The target is a Cupin type-2 domain-containing protein: MEISPNGSRASSIGPAENFTGHARRDPLFTAPAPSRMMGGSVTFDAGARTVWHTHPVGQMLVITSGAGRVGSWGGPVRDVGPGDVVWFAPGEKHWHGAAPDVGMSHIAIVEAEDGVSSDWLEPVTEAQYIGEAWS

The starting nanobody, numbered sequentially along its chain: QWQLVESGGGLVQAGGSLRLSCTASGFSSSIIMTVWYRQTAGNEREWVAFITNTGYTRYADSVKGRFTISRDNAKNTVYLQMNSLKPEDTAVYYCAADAKRGKKYEYYWGQGTPVTVSS

Predicted starting complex, target first:
């Protein structure tokens, strides 16, 4: 049994190449072999979001606070709230972030494939973020 | 020249079937994801289905169980098999593809193929 006490893991700011607006990342866990499970908490300011990205083995989000938004490429924007669970399929191009006027936090759980868990792509435009442009 | 071309639309009676095709030509990039969406006369846009480069598929609730998306890599073509068609399926159907070339991304859209389902 391993316990990682709250406050023992250094936070980081989401780099501008992968986020629009301010996001704080808090690592939670990188499981030792044979597990490939990895987890982090991300806290978005209002209007902040990831860029478009994919995960080779998929991604699960658990919304923990605030008001969130998620999108799949070529589809509509969806609102999400605390307790919602979002699953993105392997290879599904997607994004997630906060609502325009309320911040959001979620846990993200991914699985690494050969040490790679994510492929970061282009920024989400304002038109895409508000749901007027699906692509 | 890189482009997507839709085909297979037309007029069909309710309960009938159509198969739409979305063929990519001139692409040197890796397609990540291909999507079908539709637009009605009221300009209401509805997402229909997607298929990823790993073969995962998803469907809108309105078409689940009636429509099937599939891919033929040898023909560089994505299909939308539409069964048990209803008048509310009447729309212009578009395919779109997201492609990555190195660290760049490129979006591609077809011209649309109209589908009319008569009662």
């Amino acid at each position: 049994m391993e316990i990682s006490p709250n406050g023992s893991r250094a936070s980081s700011i989401g780099p501008a190449e992968n986020f629009t607006g301010h996001a704080r990342r808090d690592p939670l866990f990188t499981a030792p072999a044979p597990s490939r499970m990895m987890g982090g908490s991300v806290t978005f300011d209002a209007g902040a979001r990831t860029v478009w990205h994919t995960h080779p083995v998929g991604q699960m989000l658990v919304i923990t606070s605030g008001a969130g938004r998620v999108g799949s490429w070529g589809g509509p924007v969806r609102d999400v709230g605390p307790g919602d669970v979002v699953w993105f399929a392997p290879g599904e191009k997607h994004w997630h972030g906060a609502a325009p006027d309320v911040g959001m936090s979620h846990i993200a759980i991914v699985e690494a494939e050969d040490g790679v868990s994510s492929d970061w792509l282009e920024p989400v435009t304002e038109a895409q973020y508000i749901g007027e442009a699906w692509s | 020249q890189w482009q997507l071309v839709e085909s297979g639309g037309g007029l069909v009676q309710a309960g009938g079937s159509l198969r739409l095709s979305c063929t990519a030509s001139g692409f040197s990039s890796s397609i990540i994801m291909t999507v079908w969406y539709r637009q009605t006369a009221g300009n209401e846009r509805e997402w229909v289905a997607f298929i990823t480069n790993t073969g995962y598929t998803r469907y809108a609730d309105s078409v689940k169980g009636r429509f099937t998306i599939s891919r033929d890599n040898a023909k560089n073509t994505v299909y939308l098999q539409m069964n048990s068609l209803k008048p509310e399926d009447t729309a212009v159907y578009y395919c779109a593809a997201d492609a990555k070339r190195g660290k760049k991304y490129e979006y591609y859209w077809g011209q649309g193929t109209p589908v009319t389902v008569s009662s």

All structures and effects on binding described here are computed, and none has been measured.

## Mutant 1: M33H

What does M33H, in the binder's CDR1, do to the starting design, our first reference?

Result: The change is predicted to be severely damaging. M33 lies against target W73, E92 and K93, and with histidine there the binder cannot be placed reliably. A flexible, nonpolar chain probably fits this surface better than a rigid, polar ring.

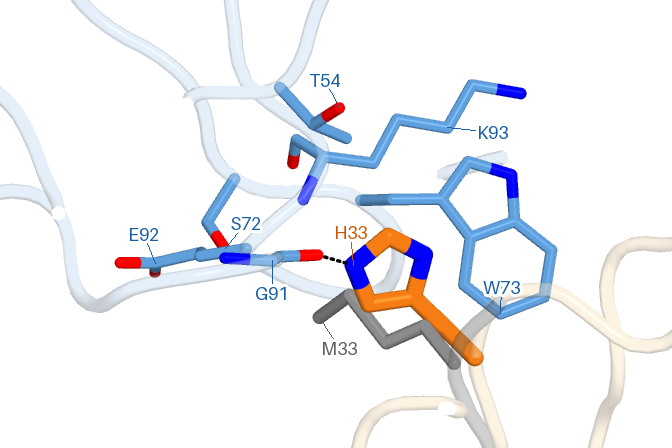
M33H near target W73, E92 and K93, with the old side chain gray, the new one orange and target residues blue. In every panel, a dashed line is a polar contact in that particular model; the description keeps to bonds found in a majority of the models.

## Mutant 2: A96L

How does the binder fare with A96L in CDR3?

Result: The modelled interface deteriorates. Leucine keeps alanine's contact with target W73 and reaches target W134, while binder Y37 and Y107 also make new contacts. However, binder V35, K100 and Y107 lose, respectively, contact with target G74, contact with L121 and a hydrogen bond to E122. The added bulk may shift the binder unfavorably.

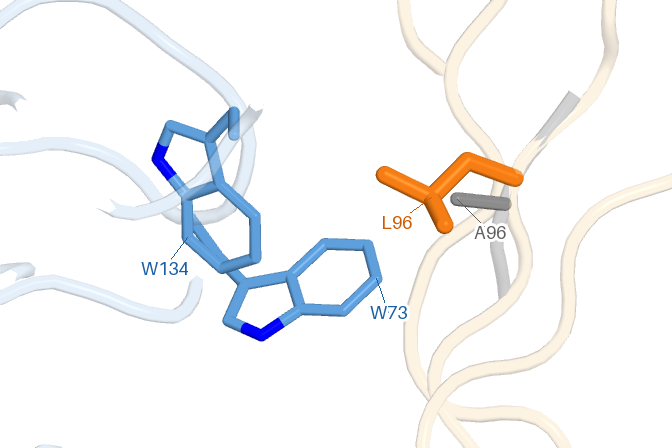
A96L beside target W73 and W134.

## Mutant 3: A97Q

What follows from A97Q at the next CDR3 position?

Result: This change is predicted to be advantageous, and the mutant becomes the reference. Alanine and glutamine both only graze target W73, so their own contacts do not explain the gain. Binder I32 now meets target K93, which may reflect a small adjustment of the loops.

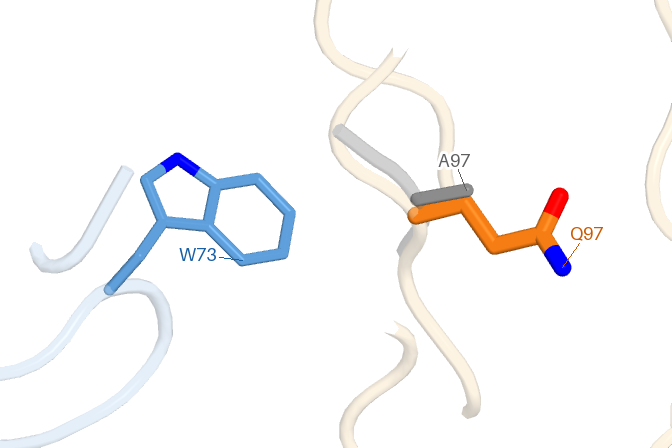
A97Q with target W73.

## Mutant 4: Y107E

What happens when Y107E replaces a CDR3 ring with an acid?

Result: Y107E is predicted to be damaging. Tyrosine rests against target W73 and S135 and hydrogen-bonds to target E122 and Q128. Glutamate still touches W73 and forms a hydrogen bond with it, but gives up the other interactions and brings a negative charge near E122. Both the losses and the repulsion probably contribute.

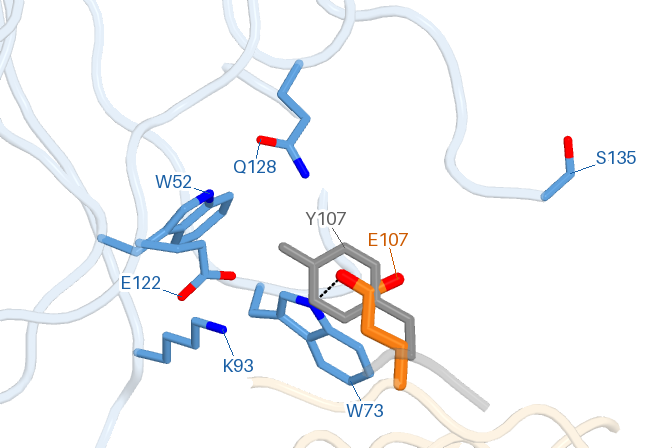
Y107E among target W73, E122, Q128 and S135.

## Mutant 5: T52V

What is the effect of removing a CDR2 hydroxyl through T52V?

Result: The change is predicted to be tolerated, with no clear gain, so the reference keeps T52. Valine loses the hydrogen bond to the backbone of target P90 but stays against target G91 and E92. Since the two side chains are similar in shape, fit seems to matter more here than that bond.

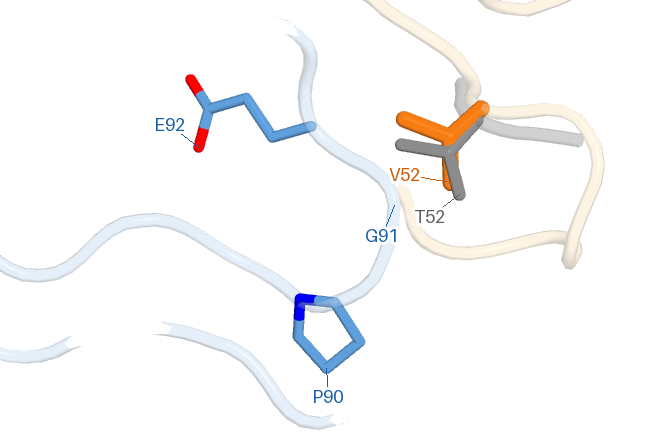
T52V alongside target P90, G91 and E92.

## Mutant 6: F50K

How does the interface respond to F50K in the binder's CDR2?

Result: The modelled interface deteriorates sharply. F50 leans on target E92, and although lysine could in principle pair with that acid, the mutant finds no convincing binding arrangement. The broad nonpolar face of the ring is probably worth more than an opposite charge.

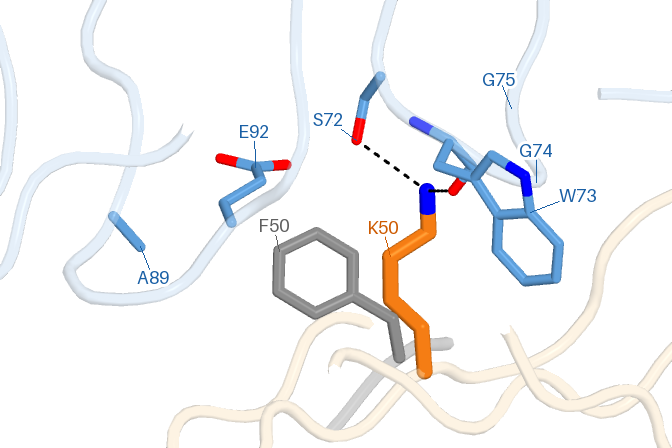
F50K near target W73, A89 and E92.

## Mutant 7: D98K

What if D98K reverses a charge in the binder's CDR3?

Result: The reversal is predicted to be highly damaging. D98 touches target W73 and forms a salt bridge with target K93, while lying near the like charge of target E122. The mutant's placement is too uncertain to give contacts, but a long, positive side chain may crowd the site and repel K93.

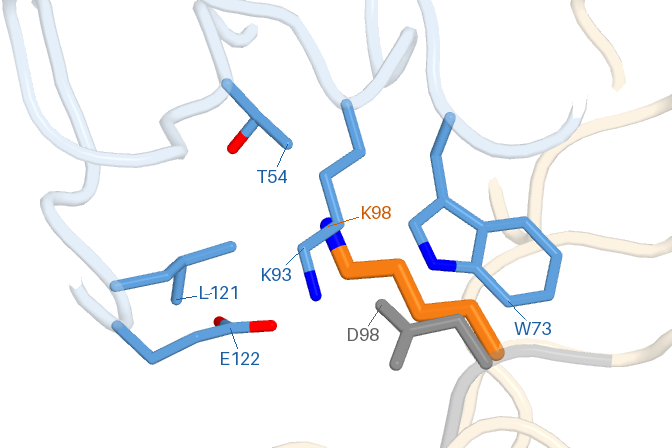
D98K laid onto the earlier design's pose, near target W73, K93 and E122.

## Mutant 8: V35Q

Does V35Q, in the binder's CDR1, make a difference?

Result: Yes, it is predicted to be very damaging. Valine sits against target W73 and G74, whereas glutamine yields no dependable model of the complex. A longer, polar side chain probably fits poorly so close to the target's ring and backbone.

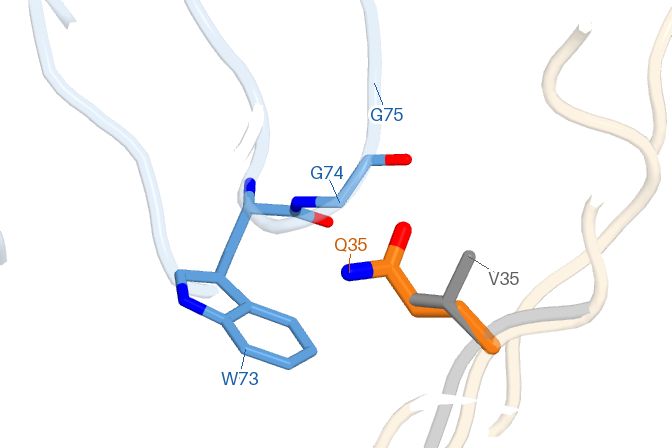
V35Q superimposed on the earlier design's pose, with target W73, G74 and G75.

## Mutant 9: D98H

How does D98H in CDR3 compare with the reference?

Result: The modelled interface deteriorates greatly. Histidine still touches target W73 and K93, with a hydrogen bond to K93 replacing the salt bridge. Elsewhere, binder I32 leaves K93, binder A96 leaves W73, and binder Y107 trades its hydrogen bond to target Q128 for one to K93. Binder Y37 gains contact with target W134, but on balance the bulky ring appears to unsettle its neighbors.

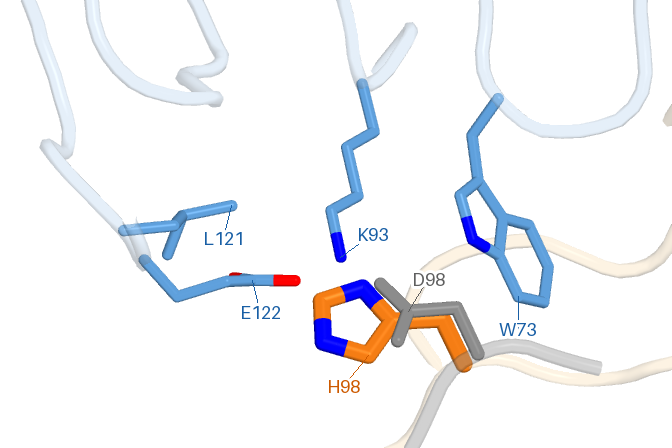
D98H among target W73, K93, L121 and E122.

## Mutant 10: V35I

What does a single extra carbon in CDR1, from V35I, do?

Result: V35I is predicted to be severely damaging. In place of valine's fit against target W73 and G74, no trustworthy binding geometry emerges. Isoleucine is nonpolar yet fails as glutamine does, which suggests a tight limit on size.

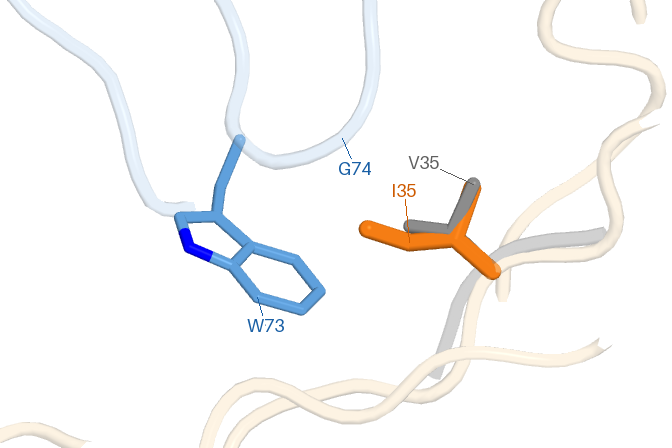
V35I laid onto the earlier design's pose, beside target W73 and G74.

## Mutant 11: M33R

What comes of putting arginine into CDR1 with M33R?

Result: A strongly damaging effect is predicted. Methionine's contacts with target W73, E92 and K93 give way to a complex too uncertain to interpret. Together with M33H, this suggests that the position needs a nonpolar chain, even though the target has charged residues here.

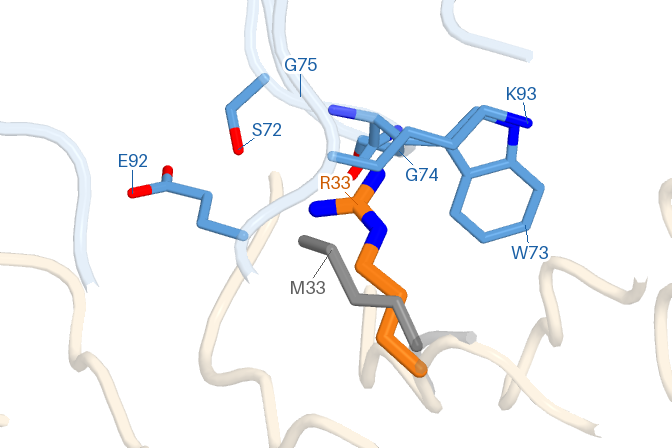
M33R overlaid on the earlier design's pose, near target W73, E92 and K93.

## Mutant 12: T54L

How does T54L, in the binder's CDR2, affect the complex?

Result: The modelled interface improves, and T54L joins A97Q in the reference. Threonine hydrogen-bonds to the backbone of target P90, while leucine nestles against target P56, P90 and G91. Covering the nonpolar proline rings probably more than repays the lost bond.

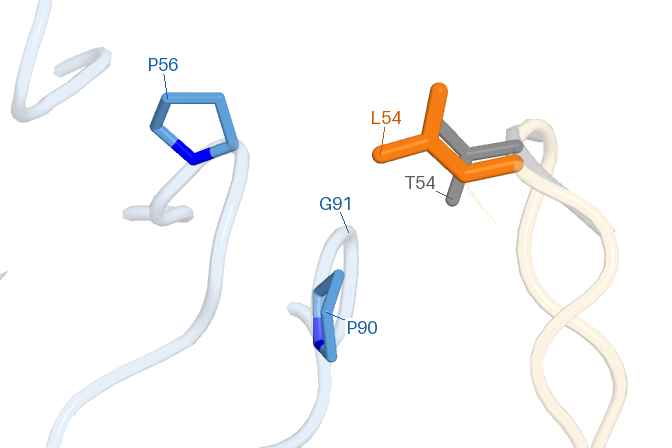
T54L with target P56, P90 and G91.

## Mutant 13: Y105H

What happens when Y105H exchanges one CDR3 ring for another?

Result: Histidine is predicted to be tolerated, leaving the design about level, and Y105 stays in the reference. Tyrosine contacts target E122. Histidine keeps that contact, adds a hydrogen bond to it and touches target L121, so the extra interactions bring no evident benefit.

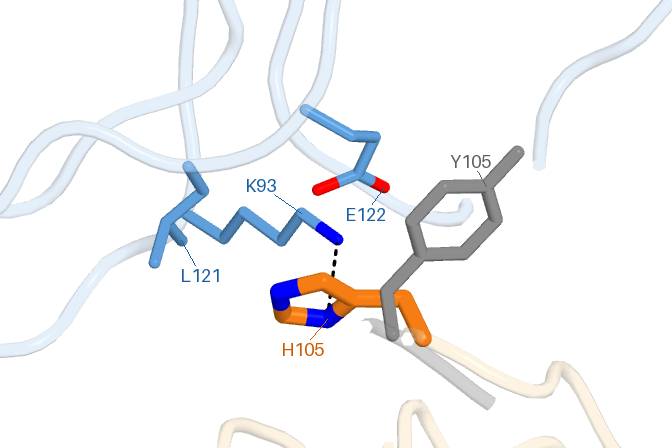
Y105H near target K93, L121 and E122.

## Mutant 14: D98T

What does D98T, a small neutral replacement in CDR3, do?

Result: It is predicted to be advantageous and is carried into the reference. Threonine keeps the contacts with target W73 and K93, exchanges the K93 salt bridge for a hydrogen bond, and removes the negative charge near target E122. Relief of repulsion plausibly helps, but histidine removes that charge too, so compact size seems necessary as well.

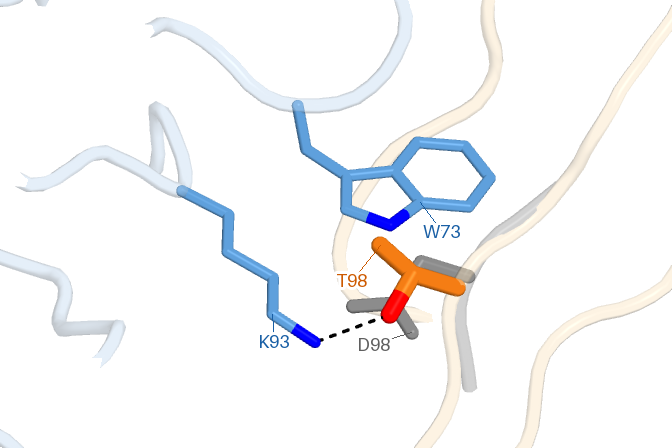
D98T beside target W73 and K93.

## Mutant 15: Q97I

How does the binder fare when Q97I makes this CDR3 position nonpolar?

Result: The modelled interface is essentially unchanged, and the reference retains Q97. Like glutamine, isoleucine makes only glancing contact with target W73. The amide therefore seems unnecessary for the advantage over alanine.

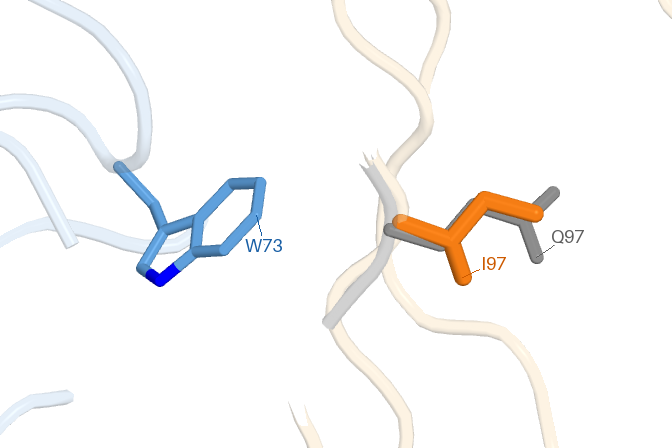
Q97I next to target W73.

## What the predictions favor

The best design of the series carries T54L, A97Q and D98T. Its interface is modelled with confidence and improves greatly on that of the starting design.

Its sequence: QWQLVESGGGLVQAGGSLRLSCTASGFSSSIIMTVWYRQTAGNEREWVAFITNLGYTRYADSVKGRFTISRDNAKNTVYLQMNSLKPEDTAVYYCAQTAKRGKKYEYYWGQGTPVTVSS

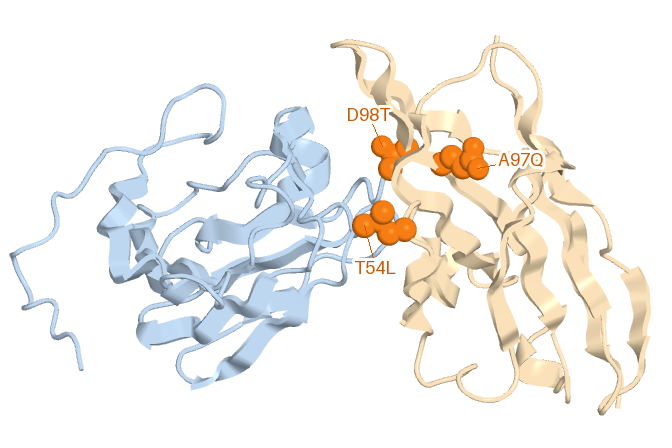
The whole final complex, with the target pale blue, the binder pale orange and side chains that differ from the start as orange spheres.

The predictions favor a binder that fits closely around target W73 and K93. On the binder, this means flexible, nonpolar M33, small V35 and A96, and a compact, neutral hydrogen-bonding residue such as threonine at 98. Aromatic rings are preferred at binder 50, against target E92, and at binder 107, where tyrosine also hydrogen-bonds to target E122 and Q128. Leucine at binder 54 suits the target's P56 and P90.

There is more freedom at binder 52 (threonine or valine), 97 (glutamine or isoleucine) and 105 (tyrosine or histidine). The predictions argue against extra bulk at binder 35, 96 and 98, against histidine or arginine at 33, and against replacing the rings with lysine at 50 or glutamate at 107.